The target is small ribosomal subunit protein bS6 from Ignavibacteria.

Target sequence: MRRNNYESGVIINATLDDTQIDTIVAKFKELIASNGGDLKNTDLWGRKRLAYIIQKQKVGYYVFFRFEAPSEFILKLERMYKLDENILRFLTLKLDKYALGELEKQTANQALKAEPILETVIAETPEIPETPAAANGDVKEDDK

Starting nanobody sequence, numbered sequentially along the chain: EVQLVESGGGLVQAGGSLRLSCVASGIDLSKHVMAWYRQPPGNERDWVATIIGSFLDYADSVKGRFTVSRDNAKNTLYLQMNSLEPEDTATYYCWDTDNDIWGQGTLVTVSS

The predicted pose of the binder on its target:
Amino acid sequence: MRRNNYESGVIINATLDDTQIDTIVAKFKELIASNGGDLKNTDLWGRKRLAYIIQKQKVGYYVFFRFEAPSEFILKLERMYKLDENILRFLTLKLDKYALGELEKQTANQALKAEPILETVIAETPEIPETPAAANGDVKEDDK
Amino acid sequence: EVQLVESGGGLVQAGGSLRLSCVASGIDLSKHVMAWYRQPPGNERDWVATIIGSFLDYADSVKGRFTVSRDNAKNTLYLQMNSLEPEDTATYYCWDTDNDIWGQGTLVTVSS
């Protein structure tokens, strides 16, 4: 069974409280471990404004899992993401030797030079992205 | 002071390619949710692509043709645009959603 290094990014429904989010994160950490995965890092970026509206939400909770796992597990992982209605979007990347070298340096969080692999994202955006008109340079619109 | 400066726009024939740059100062791009938007003439701004960490997302209209990337050493965001069509004609903006800061935009014109 071929093992590869992956980084899997997830956007969790940010309307959940921190305890609920921690439970979801723990669920996927356990899913990785119980399926032969070797979890290397969990990076919680927290709540951030989304660059466009996803499922009527303007804020999401970003989590990145970095792990080594059998290649067959990725289909199961992404199926489990799709089944969880609190997972708004996800993207799993296979890391090649160059990308791993950059991550191991740690020194710069250097640009992600891992080329997007053909099958990177299957999540859909059911709505047209919100235009940035409100942010269009004039958010300093007259307070008075 | 946070600033974003786009460059790389210009006139290109249909089927051609351009690479846009967005140079940031005052922030570490690699830790922010960054996006590319475009505003076609006479229309509203449309989302093009998002990058946060390793997370990449693209509008359906540009998937397979456009690639967003980042060079952390230069604190620069890129948009590689291939197989350009006249419908890609727009002013392209980068957006730092964390600080709600936009660049001033760079014009791309695709001629048939």

All structures and effects on binding described here are computed, and none is measured.

## Mutant 1: G53->Y

Binder G53, in CDR2, only grazes target W45. Following G53->Y, predicted affinity increases relative to the starting design, and this mutant becomes the current lead. The binder shifts, and the tyrosine rests against target E7, W45 and F64. Its ring probably fills space beside the two aromatic residues that glycine leaves empty.

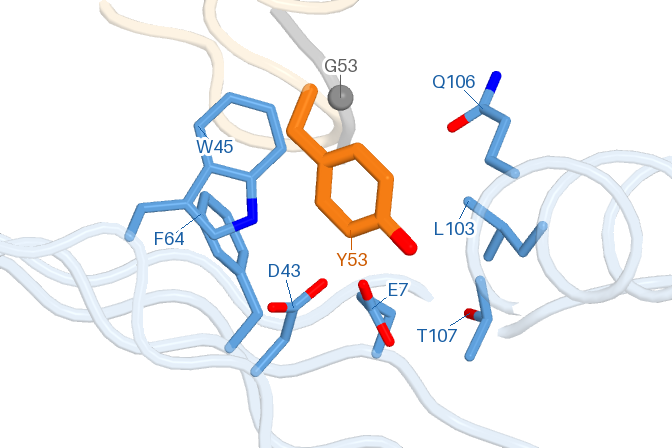
G53->Y near target E7, W45 and F64, with the old residue in gray, the new in orange and target residues in blue. These views use one predicted model apiece and draw its polar contacts as dashes; the text goes by what most predictions agree on, which may be fewer bonds.

## Mutant 2: D57->N

Binder D57, in CDR2, forms a hydrogen bond with target Y52 and a salt bridge with target R89. Compared with the current lead, D57->N is predicted to reduce affinity sharply, so aspartate stays. No reliable binding arrangement emerges. Asparagine is similar in size and can still form hydrogen bonds, which suggests that the negative charge facing R89 is what matters.

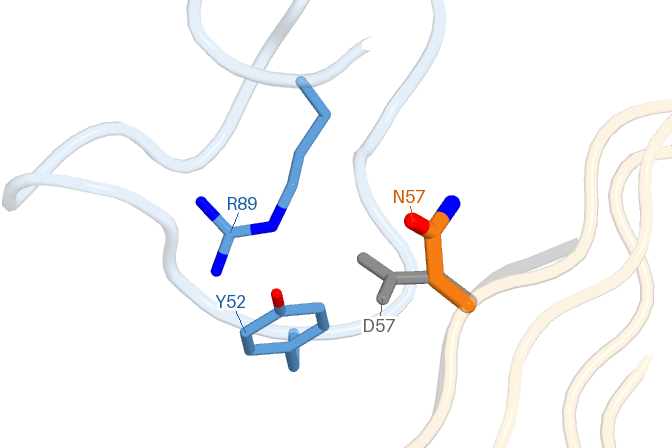
D57->N, overlaid on the earlier pose, with target Y52 and R89.

## Mutant 3: A35->V

Binder A35, in CDR1, lies in marginal contact with target A51. A35->V strongly destabilizes the modelled complex and is discarded. The mutant cannot be placed with confidence. Valine's extra methyl groups may crowd the approach to A51 or disturb the nanobody's own packing.

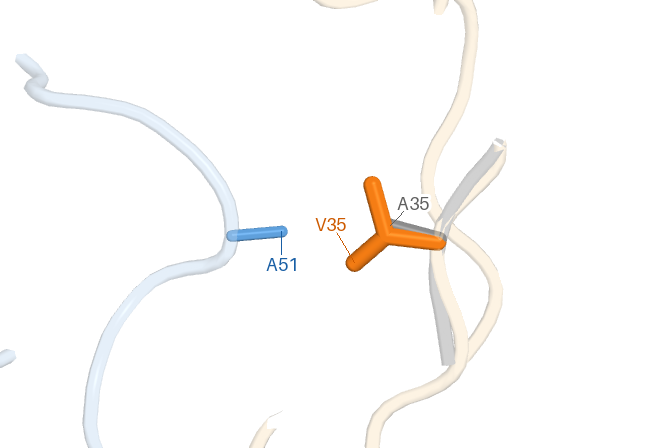
A35->V, overlaid on the earlier pose, with target A51.

## Mutant 4: I52->E

Binder I52, in CDR2, sits against target W45, K48 and Y62. After I52->E, predicted affinity falls far below that of the current lead, and isoleucine is retained. No dependable pose is found. Although glutamate could in principle pair with K48, burying a carboxylate beside two aromatic rings probably costs more than that pairing returns.

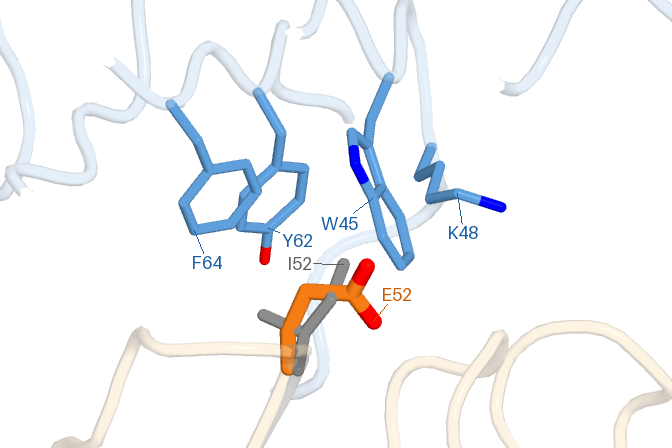
I52->E, overlaid on the earlier pose, with target W45, K48 and Y62.

## Mutant 5: S54->T

Binder S54, in CDR2, makes only glancing contact with target E7, F64, L91 and L93. S54->T is predicted to enhance affinity, and it joins Y53 in the current lead. In an adjusted pose, threonine packs against target E7 and L103. Its added methyl group plausibly gives a closer fit while the hydroxyl is preserved.

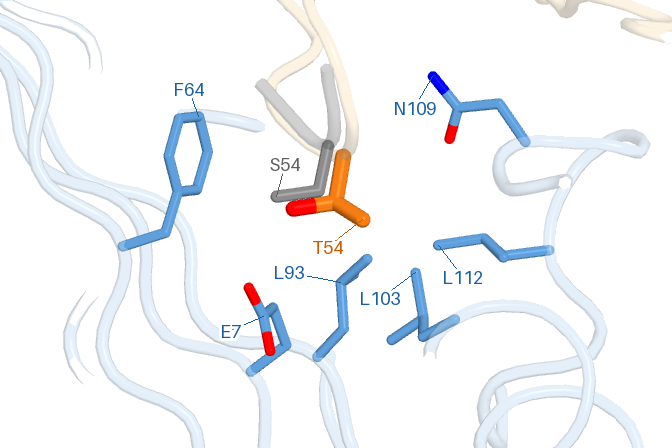
S54->T near target E7 and L103, with the old binder superposed on the new pose.

## Mutant 6: Y53->L

Binder Y53 now lies against target W45, F64 and L103. Y53->L destabilizes the computed complex, so tyrosine remains. Leucine contacts target E7, W45 and F64 but no longer L103. As the binder moves, its I52 trades target K48 for F64, and its K31 loses a backbone hydrogen bond to K48. Hydrophobicity alone seems insufficient here, and the longer, flat tyrosine may seat the loop better.

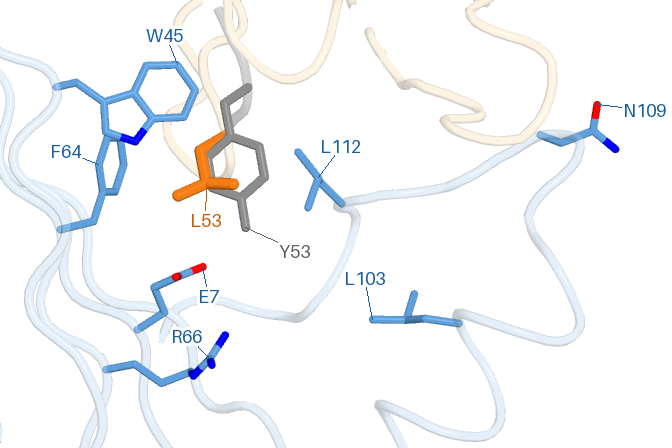
Y53->L among target E7, W45, F64 and L103.

## Mutant 7: V33->D

Binder V33, in CDR1, leans on target K48. With V33->D, expected affinity decreases steeply from that of the current lead, and the replacement is dropped. There is no trustworthy pose to inspect. Valine probably covers the hydrocarbon stem of the lysine, where a short aspartate would lose its hydration without reaching the charged tip.

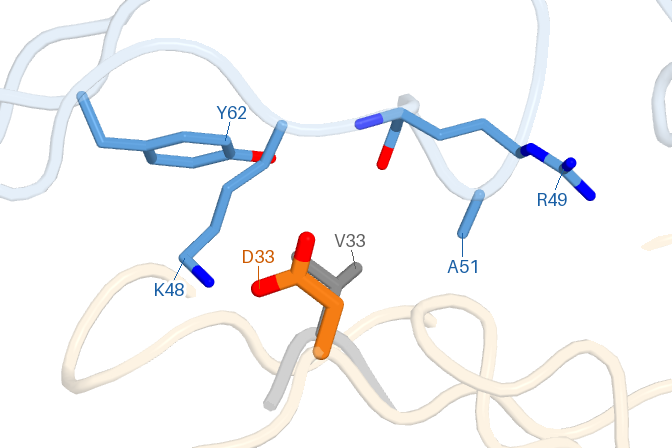
V33->D, overlaid on the earlier pose, with target K48, R49, A51 and Y62.

## Mutant 8: T54->E

Binder T54 contacts target E7 and L103. T54->E is predicted to weaken binding greatly, so the current lead keeps threonine. The mutant's position on the target is uncertain. A site that accepts serine and prefers threonine is likely ill suited to a longer, charged side chain, particularly one that E7 would repel.

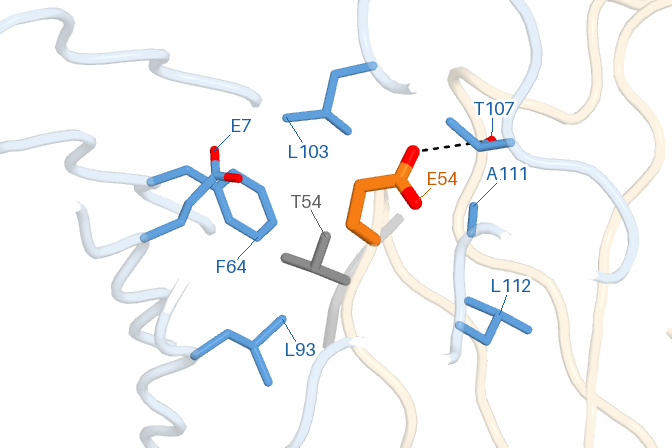
T54->E near target E7, F64, L93 and L103.

## Mutant 9: S30->I

Binder S30, in CDR1, just brushes target W45. S30->I leaves the stability of the modelled complex essentially unchanged and is not carried forward. The pose moves, yet isoleucine only skims target W45 and Q106. The position appears too peripheral for added hydrophobic surface to help.

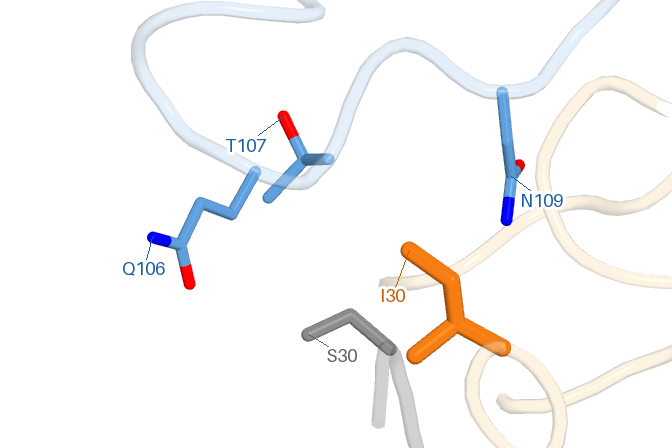
S30->I near target Q106, T107 and N109.

## Mutant 10: Y58->M

Binder Y58, in CDR2, has no persistent contact with the target. Predicted affinity after Y58->M stays near that of the current lead, which is retained. Methionine likewise finds no lasting partner. The binder shifts and its K31 loses the backbone hydrogen bond to target K48, suggesting that this bond contributes little.

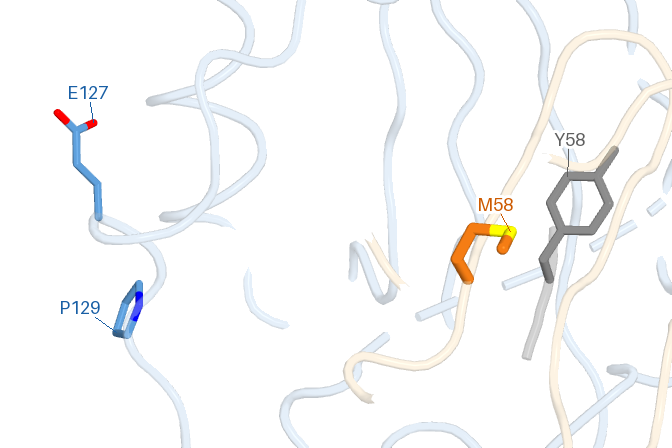
Y58->M with target E127 and P129.

## Mutant 11: W95->H

Binder W95, in CDR3, rests on target R49 and A51. W95->H is predicted to roughly preserve affinity, and the current lead keeps tryptophan. In the altered pose, histidine makes no consistent target contact, and binder D100 loses its salt bridge to target R49. The contacts do not explain why these losses are tolerated.

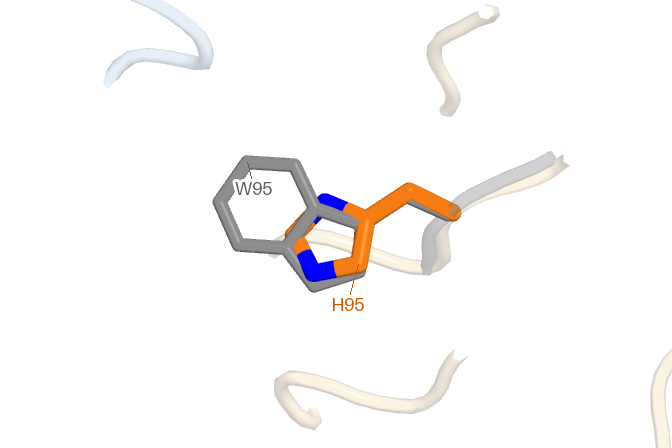
W95->H, with the old binder superposed on the new pose and no target residue near enough to draw.

## Mutant 12: F55->L

Binder F55, in CDR2, covers target G9, I11, F64, R89, F90 and L91, all on strands. F55->L leaves the computed complex about as stable as before and is not adopted. With some repositioning, leucine reaches much the same surface, exchanging target R89 for Y62. This patch apparently needs hydrophobic bulk more than an aromatic ring.

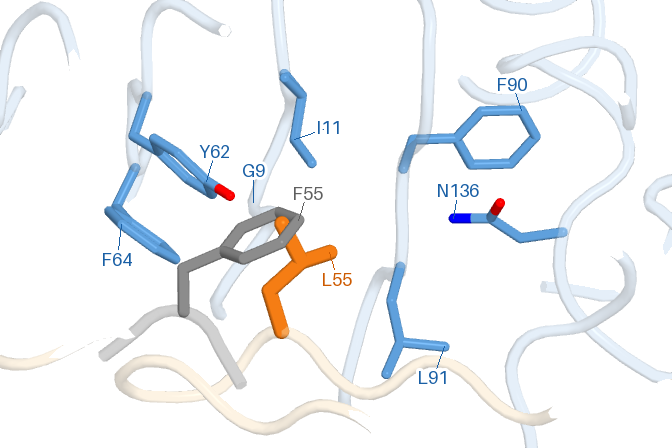
F55->L among target G9, I11, Y62, F64, F90 and L91.

## Mutant 13: D100->Y

Binder D100, in CDR3, forms a salt bridge with target R49. Following D100->Y, predicted affinity decreases, so aspartate stays. Tyrosine lies against R49 and hydrogen-bonds to it. In the shifted pose, binder D98 gains a backbone hydrogen bond to R49, while binder W95 leaves target A51. The new contacts may not repay the lost charge pairing and packing, although W95->H tolerates similar losses, so the cause is uncertain.

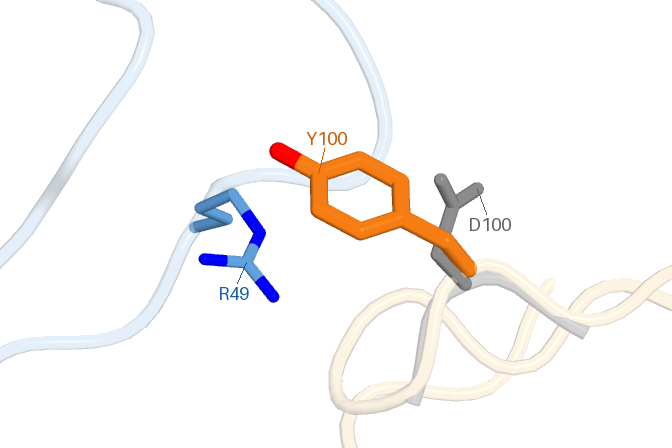
D100->Y beside target R49, with the old binder superposed on the new pose.

## Mutant 14: T97->V

Binder T97, in CDR3, packs against target R49. T97->V is predicted to enhance affinity and enters the current lead alongside Y53 and T54. The binder resettles so that valine touches both R49 and A51 of the target, and its backbone hydrogen-bonds to R49. Binder K31 gives up its backbone bond to target K48. Exchanging a hydroxyl for a methyl group probably lets CDR3 lie closer to this segment.

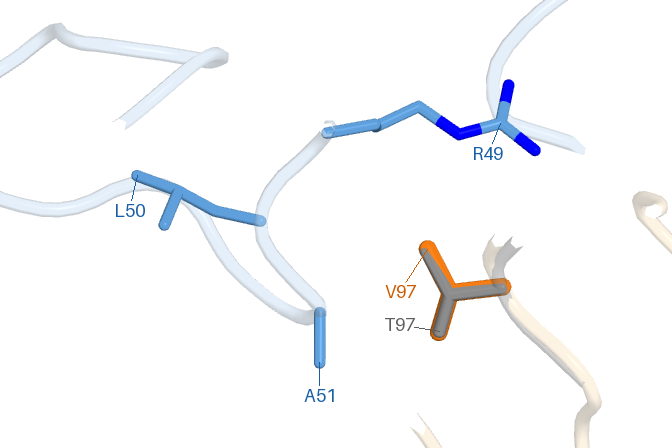
T97->V near target R49, L50 and A51, with the old binder superposed on the new pose.

## Mutant 15: W95->Y

In the current lead, binder W95 contacts target A51 and V139. W95->Y destabilizes the modelled complex and is rejected. Tyrosine forms a hydrogen bond with target R49 in place of that packing, and the accompanying movement brings binder D71 near target E119. Since histidine is tolerated here in an earlier lead, lost packing alone is a doubtful explanation, and repulsion between the two acids may contribute.

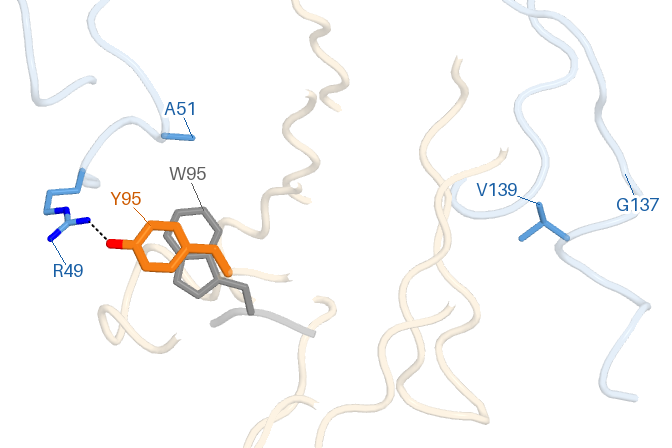
W95->Y near target R49, A51, G137 and V139.

## The final design and the target's preferences

The best design combines G53->Y, S54->T and T97->V. It is predicted to bind far better than the starting nanobody, with moderate confidence in the modelled interface.

Final sequence: EVQLVESGGGLVQAGGSLRLSCVASGIDLSKHVMAWYRQPPGNERDWVATIIYTFLDYADSVKGRFTVSRDNAKNTLYLQMNSLEPEDTATYYCWDVDNDIWGQGTLVTVSS

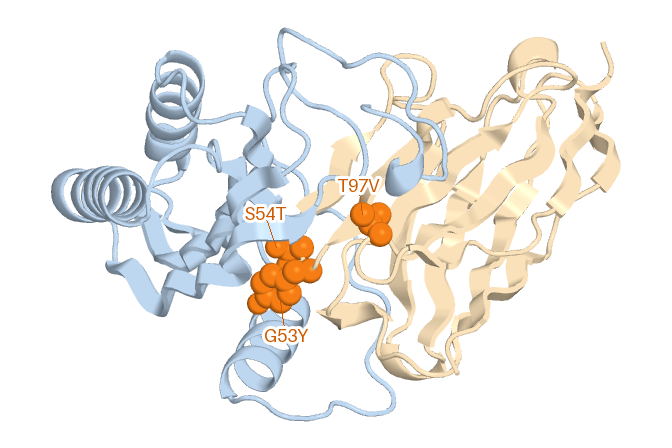
The final complex, with the target in pale blue, the binder in pale orange and the replaced side chains as orange spheres.

The predictions favor a largely hydrophobic CDR2 spread across the target's strands. This means isoleucine at binder position 52 and tyrosine at 53 beside target W45, a small neutral threonine at 54 beside target E7 and L103, and phenylalanine or leucine at 55 over target I11, F64 and L91. Binder position 57 is best left as aspartate, facing target R89 and Y52.

Along target K48 to Y52, they favor valine at binder positions 33 and 97, with binder D98 and D100 paired to target K48 and R49, respectively. Binder Y37, W47 and T50 also engage this segment, though they, like D98, are untested. Binder position 95 accepts tryptophan or, in the one background examined, histidine.

Predicted binding suffers most from acidic residues at binder positions 33, 52 and 54, loss of the charge at 57, and the bulkier valine at 35. Tyrosine at 95 or 100 is also disfavored, though less severely.